The target was the chemotaxis protein CheX from Metabacillus.

Target sequence: MSATDLKIVTTIQEAMMNSIKQIIPLQTVKVDSKTGSKEITLNFAVLVGLTGEIKGKILYKGEVSLFSSVGNIMFGMEIEGDMLKSFAGELGNMISGGFCTNVSANGMTVDITSPTILDGNSTISGFKEAVELDVLFQNNETLNIAVMID

Starting minibinder sequence: MSEEEEEEERIRKIIERFADFFYEAYLKKKAKENGVSFEEMKEALREEEGLENEVEEKKRFFMENYRKYQEAVAAQ

The predicted pose of the binder on its target:
């Protein structure tokens, strides 16, 4: 991997983590990263398209309990069903917006599309590269992020 | 705008968007509890001062707590 490729991967990782930390009101305990996956499986996720200098998709994968926990912290109430899906979508939209702002500060112009909720066993493939982050929060919930590059 | 002003505006926009989501989510919850549509619940809100006050109180509680979290994160 070239020095330029490592810089782009590091930029993506840092931009995403900075956005997650600002948006999700839970302390991060551990962050693991990887590249090179050819397929990504999910049960529940938010999918956001990327356009511009980075083209592809961002996937925010997590258990329903993760999103319910975040909503409970933010709103002081249980969020379930269709409301939970709407909340997860809004959360993905805001994290992705922050990501775009952060990568723009590093000289890469990107934009996002409206979020899509994926509910059910699915496999995503066909991307050229993926930068993945596994974020463990203080409440033992995890968020798995994949920035899938075309 | 200074970097501090840009960051403060970004945080404000985040708070406002989640506050707007809260308002809609809370009303949808109340509509389900009362067996009415979301639009019927919004109309009841306009006609009943007690319900409007309850919704606004919950919204203010959310905004205060979220701002406290943002301040704690910034202090790290």
């Amino acid at each position: 991997m070239s020095a330029t490729d490592l810089k782009i991967v590091t930029t993506i990782q840092e931009a995403m983590m900075n956005s997650i930390k600002q948006i999700i009101p839970l302390q991060t305990v551990k962050v693991d990263s990887k590249t090179g996956s050819k397929e990504i499986t999910l049960n529940f996720a938010v999918l956001v398209g990327l356009t511009g200098e980075i083209k592809g998709k961002i996937l925010y994968k997590g258990e329903v309990s993760l999103f319910s926990s975040v909503g409970n912290i933010m709103f002081g109430m249980e969020i379930e069903g269709d409301m939970l899906k709407s909340f997860a979508g809004e959360l993905g939209n805001m994290i992705s917006g922050g990501f775009c702002t952060n990568v723009s500060a590093n000289g890469m112009t990107v934009d996002i599309t409206s979020p899509t909720i994926l509910d059910g066993n699915s496999t995503i493939s066909g991307f050229k590269e993926a930068v993945e982050l596994d974020v463990l929060f203080q409440n033992n919930e995890t968020l798995n992020i994949a920035v899938m590059i075309d | 705008m200074s970097e501090e002003e840009e960051e403060e505006e970004r945080i404000r926009k985040i708070i406002e968007r989640f506050a707007d989501f809260f308002y809609e989510a809370y009303l949808k919850k109340k509509a389900k509890e009362n067996g009415v549509s979301f639009e019927e619940m919004k109309e009841a809100l306009r006609e009943e001062e007690g319900l409007e006050n309850e919704v606004e109180e919950k919204k203010r509680f959310f905004m205060e707590n979220y701002r406290k979290y943002q301040e704690a994160v910034a202090a790290q």

All structures and binding effects described here were predicted by computation, and none was measured experimentally.

## Mutant 1: F22L, Y69H

The binder changes F22L and Y69H gave a poorer predicted binder than the starting design, which remained the parent. Binder Phe22, in helix 1, had rested on target Phe75. Binder Tyr69, in helix 3, had touched target Ile24 and Pro25 and hydrogen-bonded to the backbone of Lys21, Ile24 and Leu26. The mutant could not be placed reliably on CheX, so it was only an inference that the shorter side chains fell short of these partners.

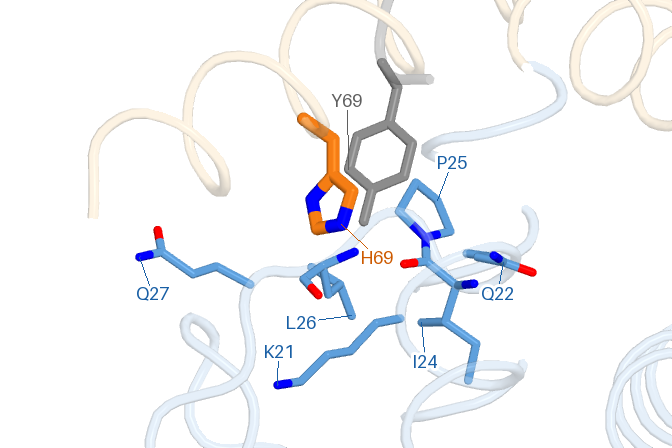
Y69H beside target Lys21, Ile24, Pro25 and Leu26, with the old side chain in gray, the new one in orange and target residues in blue. Only one of the repeated predictions is pictured each time, with dashes for its possible hydrogen bonds; a bond that most other predictions lack is treated as absent in the text.

## Mutant 2: F21R, K29E, F62M

With F21R, K29E and F62M, predicted binding was weaker. In the parent, Phe21 lay against target Phe75, Ser86 and Phe87, and binder Phe62 against target Met74 and Phe75, while binder Lys29 was peripheral. No dependable bound structure emerged. Putting a charged arginine on a largely nonpolar patch was a plausible cost, though it was not tested alone.

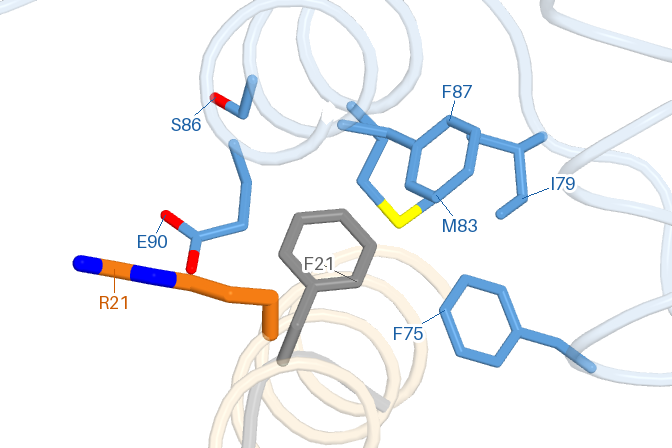
F21R, superimposed on the parent's pose, near target Phe75, Met83, Ser86 and Phe87.

## Mutant 3: A25L, Y69M

The mutant carrying A25L and Y69M ranked higher and became the parent. In binder helix 1, Ala25 had reached only target Met83, whereas leucine also met Phe75, Met77 and Ile79, apparently filling out a hydrophobic patch. Binder Met69 gave up the tyrosine's hydrogen bonds but lay against target Pro25 and Ile73.

Elsewhere, binder Tyr66 and Gln70 gained contact with target Pro25, and the glutamine bonded to the backbone of target Lys21. Binder Phe18 lost touch with target Phe87 and Leu91. Broader nonpolar contact may have outweighed the losses, but the two changes could not be credited separately.

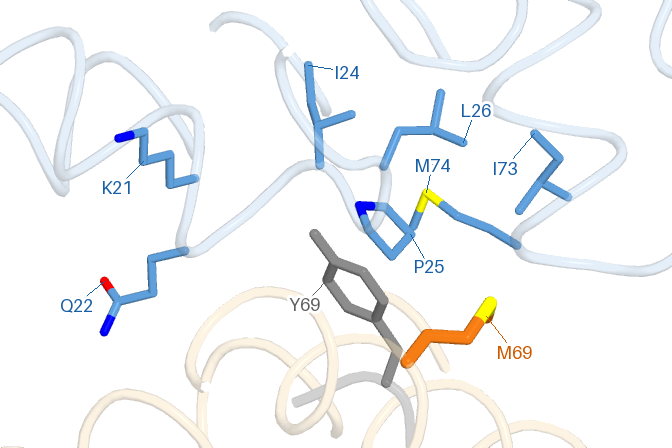
Y69M among target Lys21, Ile24, Pro25, Leu26 and Ile73.

## Mutant 4: F18A, Y26F, Q70L

Together, F18A, Y26F and Q70L were computed to be favorable, and all three were carried forward. Binder Phe18 had pressed against target Ile23, Met74 and Met94, while alanine only grazed Met74, Phe75 and Met94. Binder Leu70 lost the glutamine's bonds to the backbone of target Lys21 and Gln22, but kept Pro25 and added Ile23, both suitable partners for an aliphatic side chain.

Binder Phe26 touched target Met77 as tyrosine had, and binder Ile14 lost contact with target Gln22 and Met94. With so much given up, the contacts did not readily explain the gain. Less bulk at position 18 may have let the helices settle better.

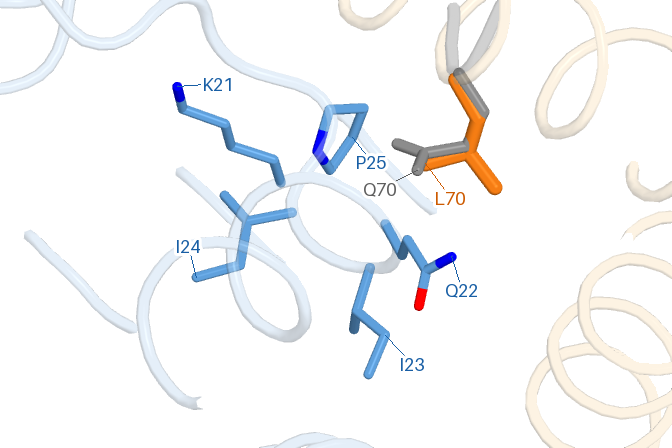
Q70L next to target Lys21, Gln22, Ile23 and Pro25.

## Mutant 5: R10E, A18F, M69F

Combining R10E, A18F and M69F was predicted to impair binding severely. The parent's Arg10 had only brushed target Thr101 and Asn102, and its Ala18 also made little contact, but its Met69 sat against target Pro25, Ile73 and Met74. The mutant's position on the target was uncertain. Rigid rings at binder positions 18 and 69 may have crowded the interface, although the charge reversal could also have contributed.

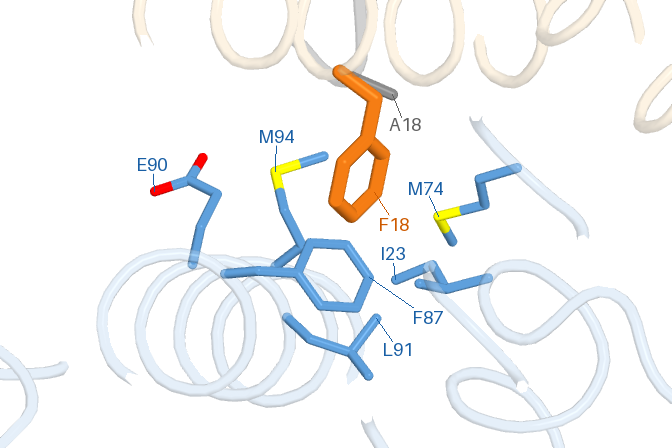
A18F with target Ile23, Met74, Phe87 and Met94.

## Mutant 6: I14V, F26Y

Predicted binding was essentially unchanged by I14V and F26Y, and the parent was kept. Binder Val14, one carbon smaller than isoleucine, still reached target Ile23, and binder Tyr26 still touched target Met77. Neither that carbon nor the ring's hydroxyl appeared to matter much.

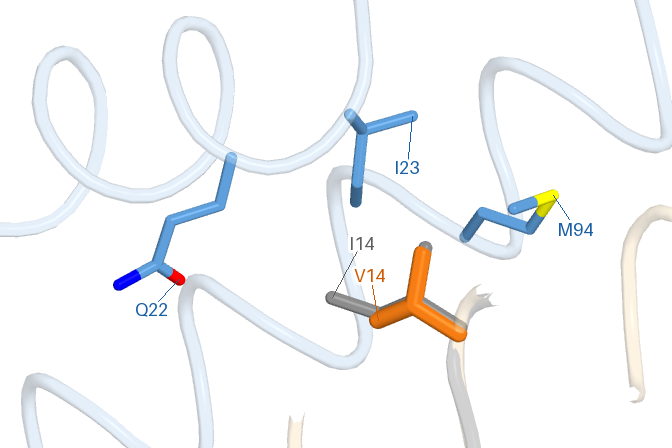
I14V facing target Gln22, Ile23 and Met94.

## Mutant 7: E7D, I14F

The pair E7D and I14F ranked far lower than the parent. Binder Glu7 had hydrogen-bonded to target Gln22, whereas the shorter aspartate found no lasting partner. Binder Phe14 kept target Ile23 and extended to Gly98, so an added contact was no guarantee of a better design. The lost bond, an awkward fit for the ring, or both could have been responsible.

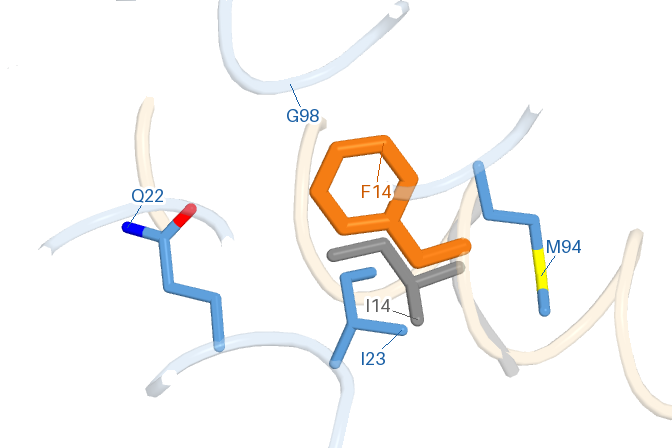
I14F near target Gln22, Ile23, Met94 and Gly98.

## Mutant 8: R17Q, K28H

Introducing R17Q and K28H produced a better predicted binder, which became the parent. In binder helix 1, Arg17 had formed a salt bridge with target Glu90. Glutamine replaced this with a neutral hydrogen bond and stayed against target Met94. Binder His28 lay on target Met83 as lysine had, while binder Lys29 drew back from target Met77. Fewer charges to desolvate beside the methionines may have helped, but the contacts offered no clear cause.

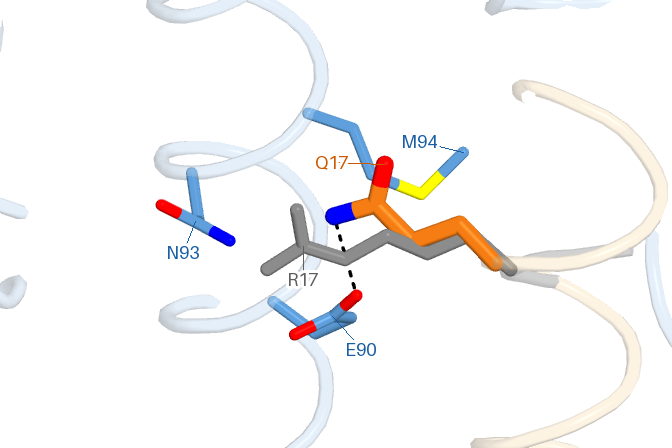
R17Q alongside target Glu90, Asn93 and Met94.

## Mutant 9: F22Y, F62M, Y66F

After F22Y, F62M and Y66F, predicted binding was much weaker. Binder Tyr66 had hydrogen-bonded to the backbone of target Ile23 while resting on Pro25 and Met74, and phenylalanine lacked the hydroxyl for such a bond. Binder Phe22 and Phe62 had both contacted target Phe75. Although no trustworthy complex was obtained, the mutant may have lost a useful hydroxyl at position 66 and gained a poorly satisfied one at position 22.

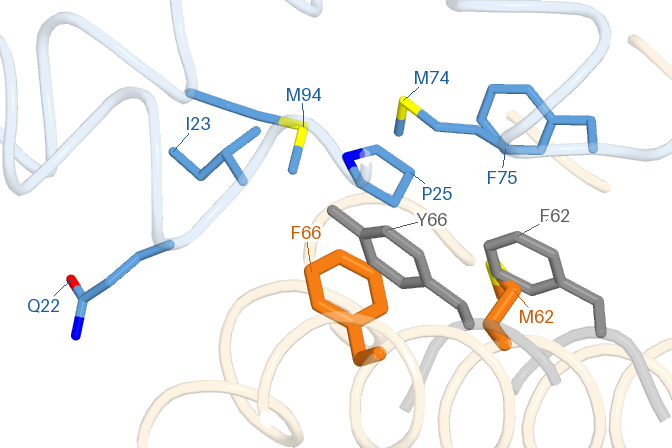
Y66F and F62M, overlaid on the parent's pose, with target Ile23, Pro25, Met74 and Phe75.

## Mutant 10: Q17V, Y66M, V73W

The set Q17V, Y66M and V73W was computed to be highly unfavorable. It removed the binder side chains that had bonded to target Glu90 and the Ile23 backbone. It also enlarged binder Val73, near the end of helix 3, which had sat on target Pro25 and Leu26 and bonded through its own backbone to target Gln27. The binding geometry was unresolved, leaving lost hydrogen bonds and excess bulk as possible causes.

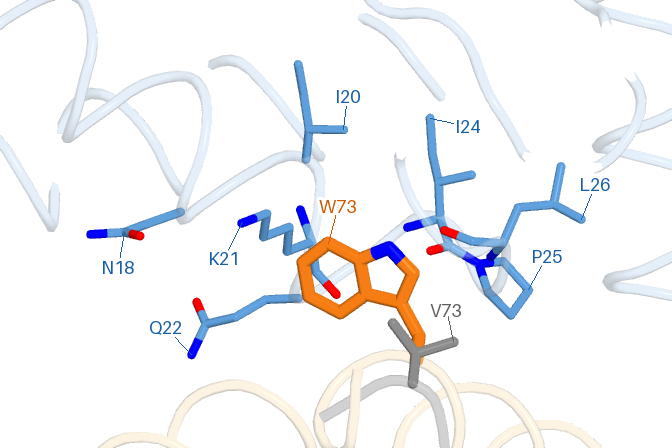
V73W, placed on the parent's pose, near target Lys21, Ile24, Pro25 and Leu26.

## Mutant 11: Q17R, R46E, F62A

A mutant with Q17R, R46E and F62A ranked about level with the parent and was not adopted. Binder Arg17 restored the salt bridge to target Glu90, and position 46, in binder helix 2, made no stable target contact with either charge. Binder Ala62 still touched target Phe75, suggesting that a ring was dispensable there.

Other shifts may have offset one another. Binder Arg10, Ala18 and Lys29 gained contact with target Gln22, Phe75 and Met83, respectively, while binder Glu7, Phe21 and Leu25 lost their links to target Gln22, Met83 and Ile79.

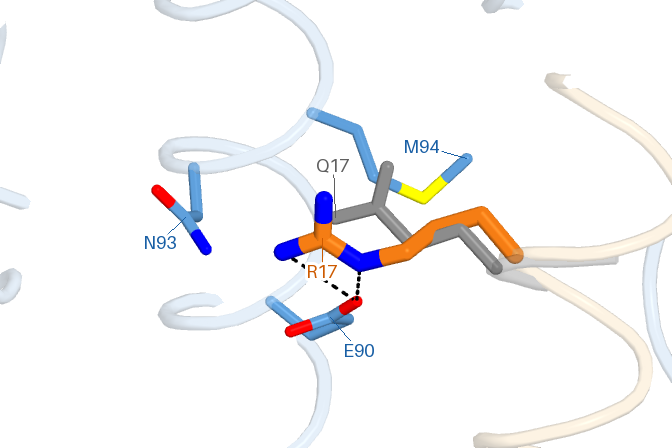
Q17R opposite target Glu90, Asn93 and Met94.

## Mutant 12: F22M, K29M, V73Y

The changes F22M, K29M and V73Y made a far poorer predicted binder. The parent's Phe22 had covered target Phe75 and Met77, while its Lys29 scarcely reached that methionine. The new contacts could not be assigned with confidence. Losing the ring at binder position 22 may have loosened the packing, and tyrosine, like tryptophan before it, may have been too large for the place of binder Val73.

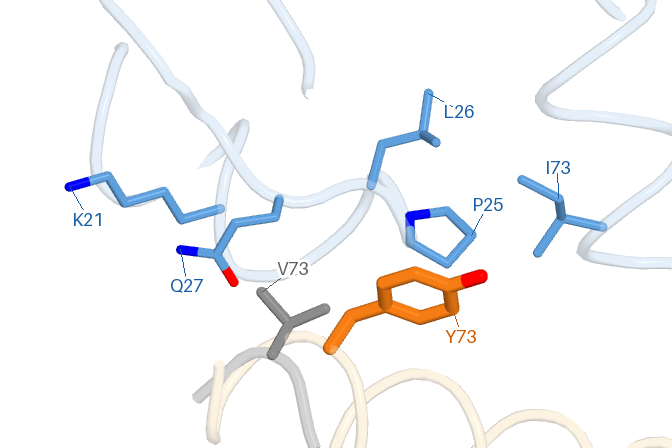
V73Y beside target Pro25, Leu26 and Gln27.

## Mutant 13: Q17G, F62W, V73Y

Making Q17G, F62W and V73Y together was predicted to impair binding greatly. Glycine removed the binder side chain that had engaged target Glu90 and Met94, and it generally destabilizes helices. The other changes added bulk where the parent met target Phe75, Pro25 and Leu26. With no reliable bound arrangement, the cause stayed open, though a large aromatic residue at binder position 73 again accompanied a steep fall.

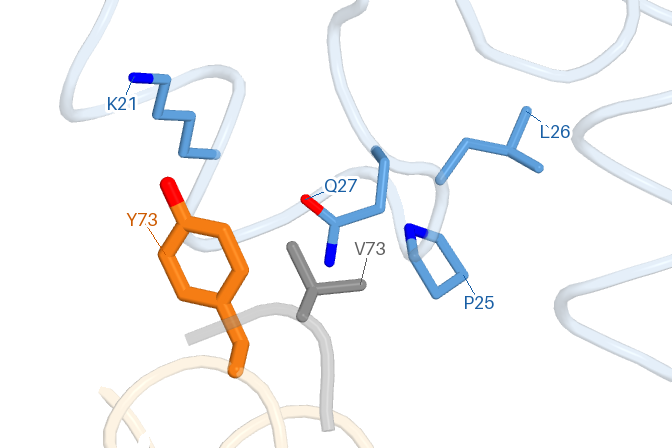
V73Y, superimposed on the parent's pose, with target Lys21, Pro25, Leu26 and Gln27.

## Mutant 14: F26Y, H28K

The reversions F26Y and H28K were computed to be roughly neutral, so the parent stood. Either ring at binder position 26 only skimmed target Met77. Binder Lys28 touched target Met83 as histidine had, although binder Phe21 lost its contact with that methionine. Both changes of mutant 8 had now been undone in separate mutants at little cost, so neither clearly accounted for that gain alone.

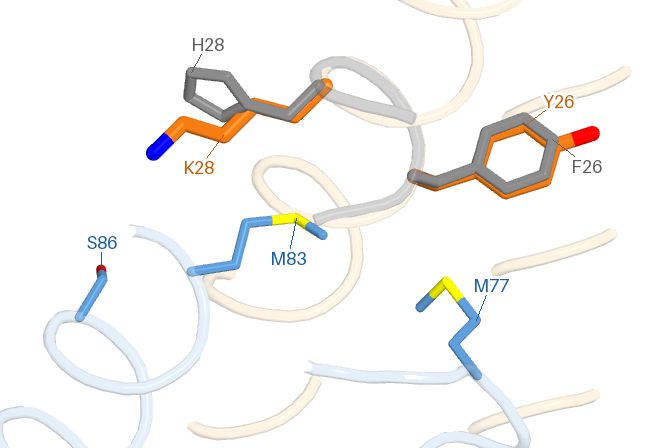
H28K and F26Y near target Met77, Met83 and Ser86.

## Mutant 15: R10A, Q17L

Predicted binding became far weaker with R10A and Q17L. Binder Arg10 had made only glancing contact with target Gln22, Thr101 and Asn102, while binder Gln17 had bonded to target Glu90. Leucine could offer that carboxylate no hydrogen bond, unlike glutamine or arginine. This was a plausible cause, but the complex was poorly defined and a role for the lost Arg10 could not be excluded.

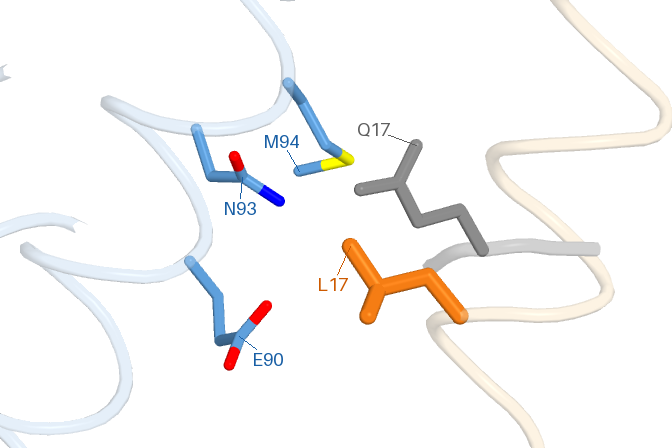
Q17L next to target Glu90, Asn93 and Met94.

## Mutant 16: I14F, F26Q, Y66S

The mutant bearing I14F, F26Q and Y66S ranked much lower. No convincing placement on CheX was found. Serine at binder position 66 was probably too short to reproduce the tyrosine's bond to target Ile23 or its cover of Pro25 and Met74. Binder Phe14 again put a ring where isoleucine had sufficed, whereas replacing binder Phe26 affected only a marginal contact with target Met77.

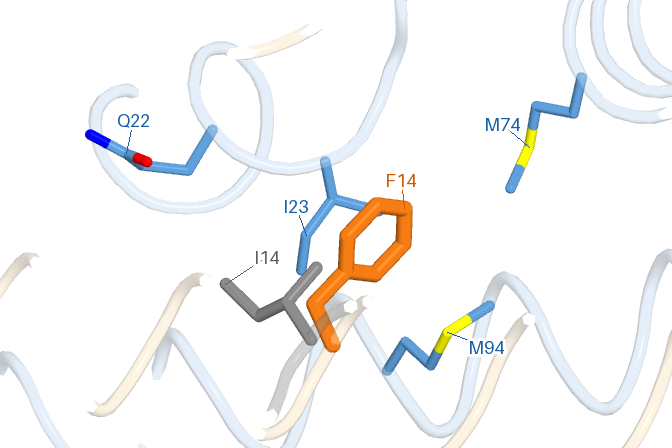
I14F among target Gln22, Ile23, Met74 and Met94.

## Mutant 17: I14M, Q17R, Y66S

In combination, I14M, Q17R and Y66S were computed to be strongly unfavorable. The mutant's contacts were too uncertain to interpret. Because binder Arg17 had been tolerated earlier, suspicion fell on the loss of binder Tyr66 and the longer side chain replacing binder Ile14. Both of those parent residues had engaged target Ile23, one by a hydrogen bond and the other by nonpolar contact.

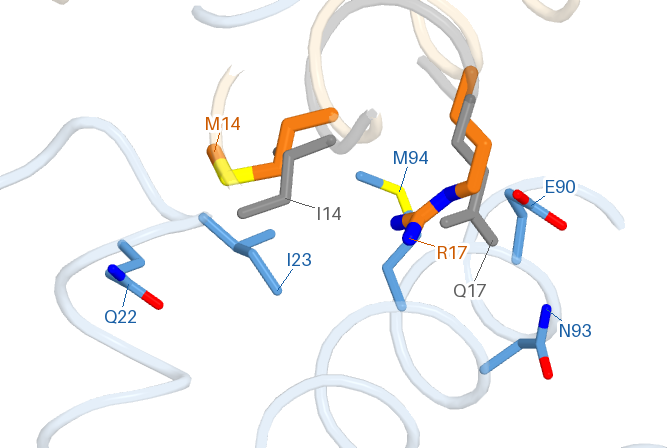
I14M and Q17R, overlaid on the parent's pose, with target Gln22, Ile23, Glu90 and Met94.

## Mutant 18: Q17R, A18L, H28R

The changes Q17R, A18L and H28R yielded a poorer predicted binder. Binder Leu18 sat against target Phe75 and Met94, which alanine had hardly reached, and binder Arg28 kept target Met83. Binder Arg17 formed its salt bridge with target Glu90 but no longer lay on Met94, and binder Phe21 lost contact with that glutamate. Bulk at position 18 may have displaced its neighbors, in keeping with mutants 4 and 5, although none of these isolated the position.

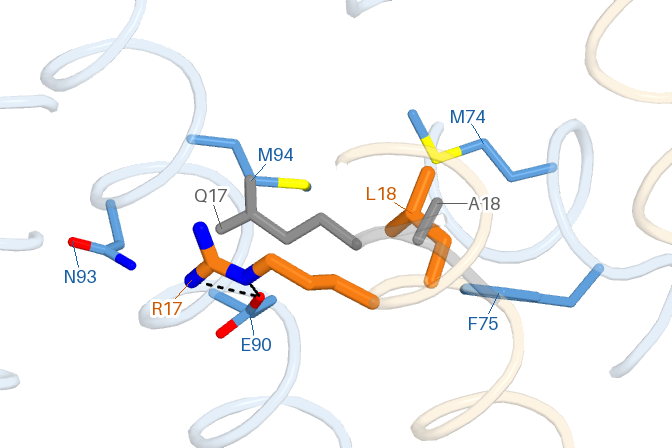
Q17R and A18L facing target Met74, Phe75, Glu90 and Met94.

## Mutant 19: E6L, E24L, L45V

Together, E6L, E24L and L45V were predicted to improve binding and were retained. Binder positions 6 and 45 made no persistent target contact before or after, and binder Leu24 gained only a light touch on target Met83. These contacts did little to explain the result, which may have reflected reduced negative charge or an effect on the binder's own helices.

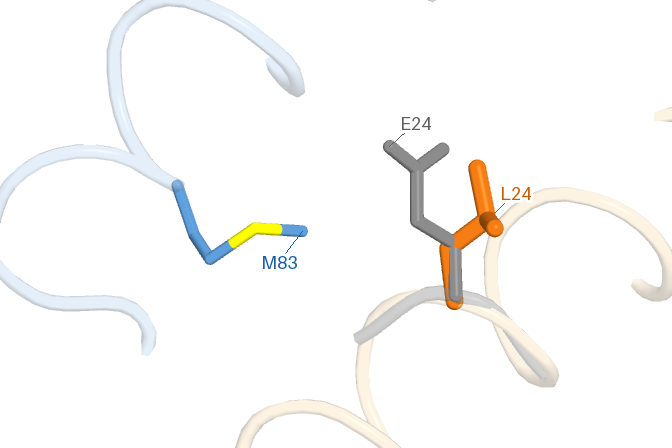
E24L near target Met83.

## The resulting design

Mutant 19 was the best design overall. It ranked far higher than the start, and its interface was predicted with confidence. It carried E6L, R17Q, F18A, E24L, A25L, Y26F, K28H, L45V, Y69M and Q70L.

Final sequence: MSEEELEEERIRKIIEQAADFFYLLFLHKKAKENGVSFEEMKEAVREEEGLENEVEEKKRFFMENYRKMLEAVAAQ

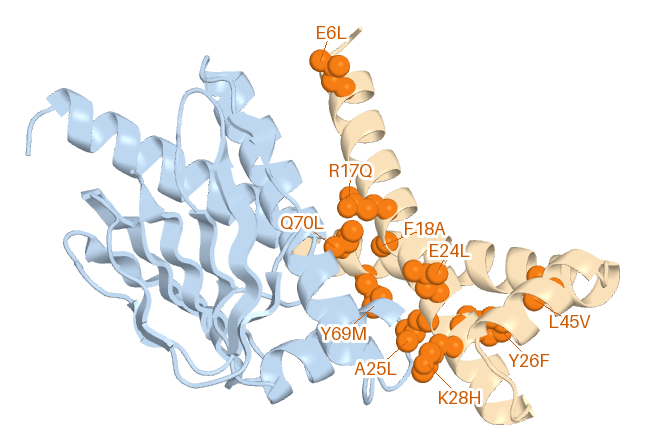
The whole final complex, with the target in pale blue, the binder in pale orange and side chains that differ from the start as orange spheres.

## What the predictions favored

Two largely nonpolar areas of CheX carried the modelled interface. Binder helix 1 covered target Phe75, Met77, Ile79 and Met83, where the predictions favored phenylalanines at binder positions 21 and 22 and leucine at 25. Binder helix 3 gathered around target Pro25, with flexible methionine at binder position 69, leucine at 70 and compact valine at 73. Binder Tyr66 supplied both a ring and a hydrogen bond to the backbone of target Ile23.

Alongside these, the better designs had isoleucine or valine at binder position 14, alanine at 18, and glutamine or arginine at 17 to donate a hydrogen bond to target Glu90. Binder Glu7 could bond to target Gln22, though that bond was once lost without a net penalty. The binder also tolerated tyrosine at 26, lysine at 28 and alanine at 62.

The predictions disfavored binders that replaced Phe21, Phe22 or Tyr66, put bulkier or longer side chains at 14, 18 or 73, put histidine or phenylalanine at 69, or left position 17 without a polar side chain. Because every mutant combined changes, these preferences were inferred from patterns. Overall, they pointed to close nonpolar packing without excess bulk, while keeping polar partners for target Glu90 and the Ile23 backbone.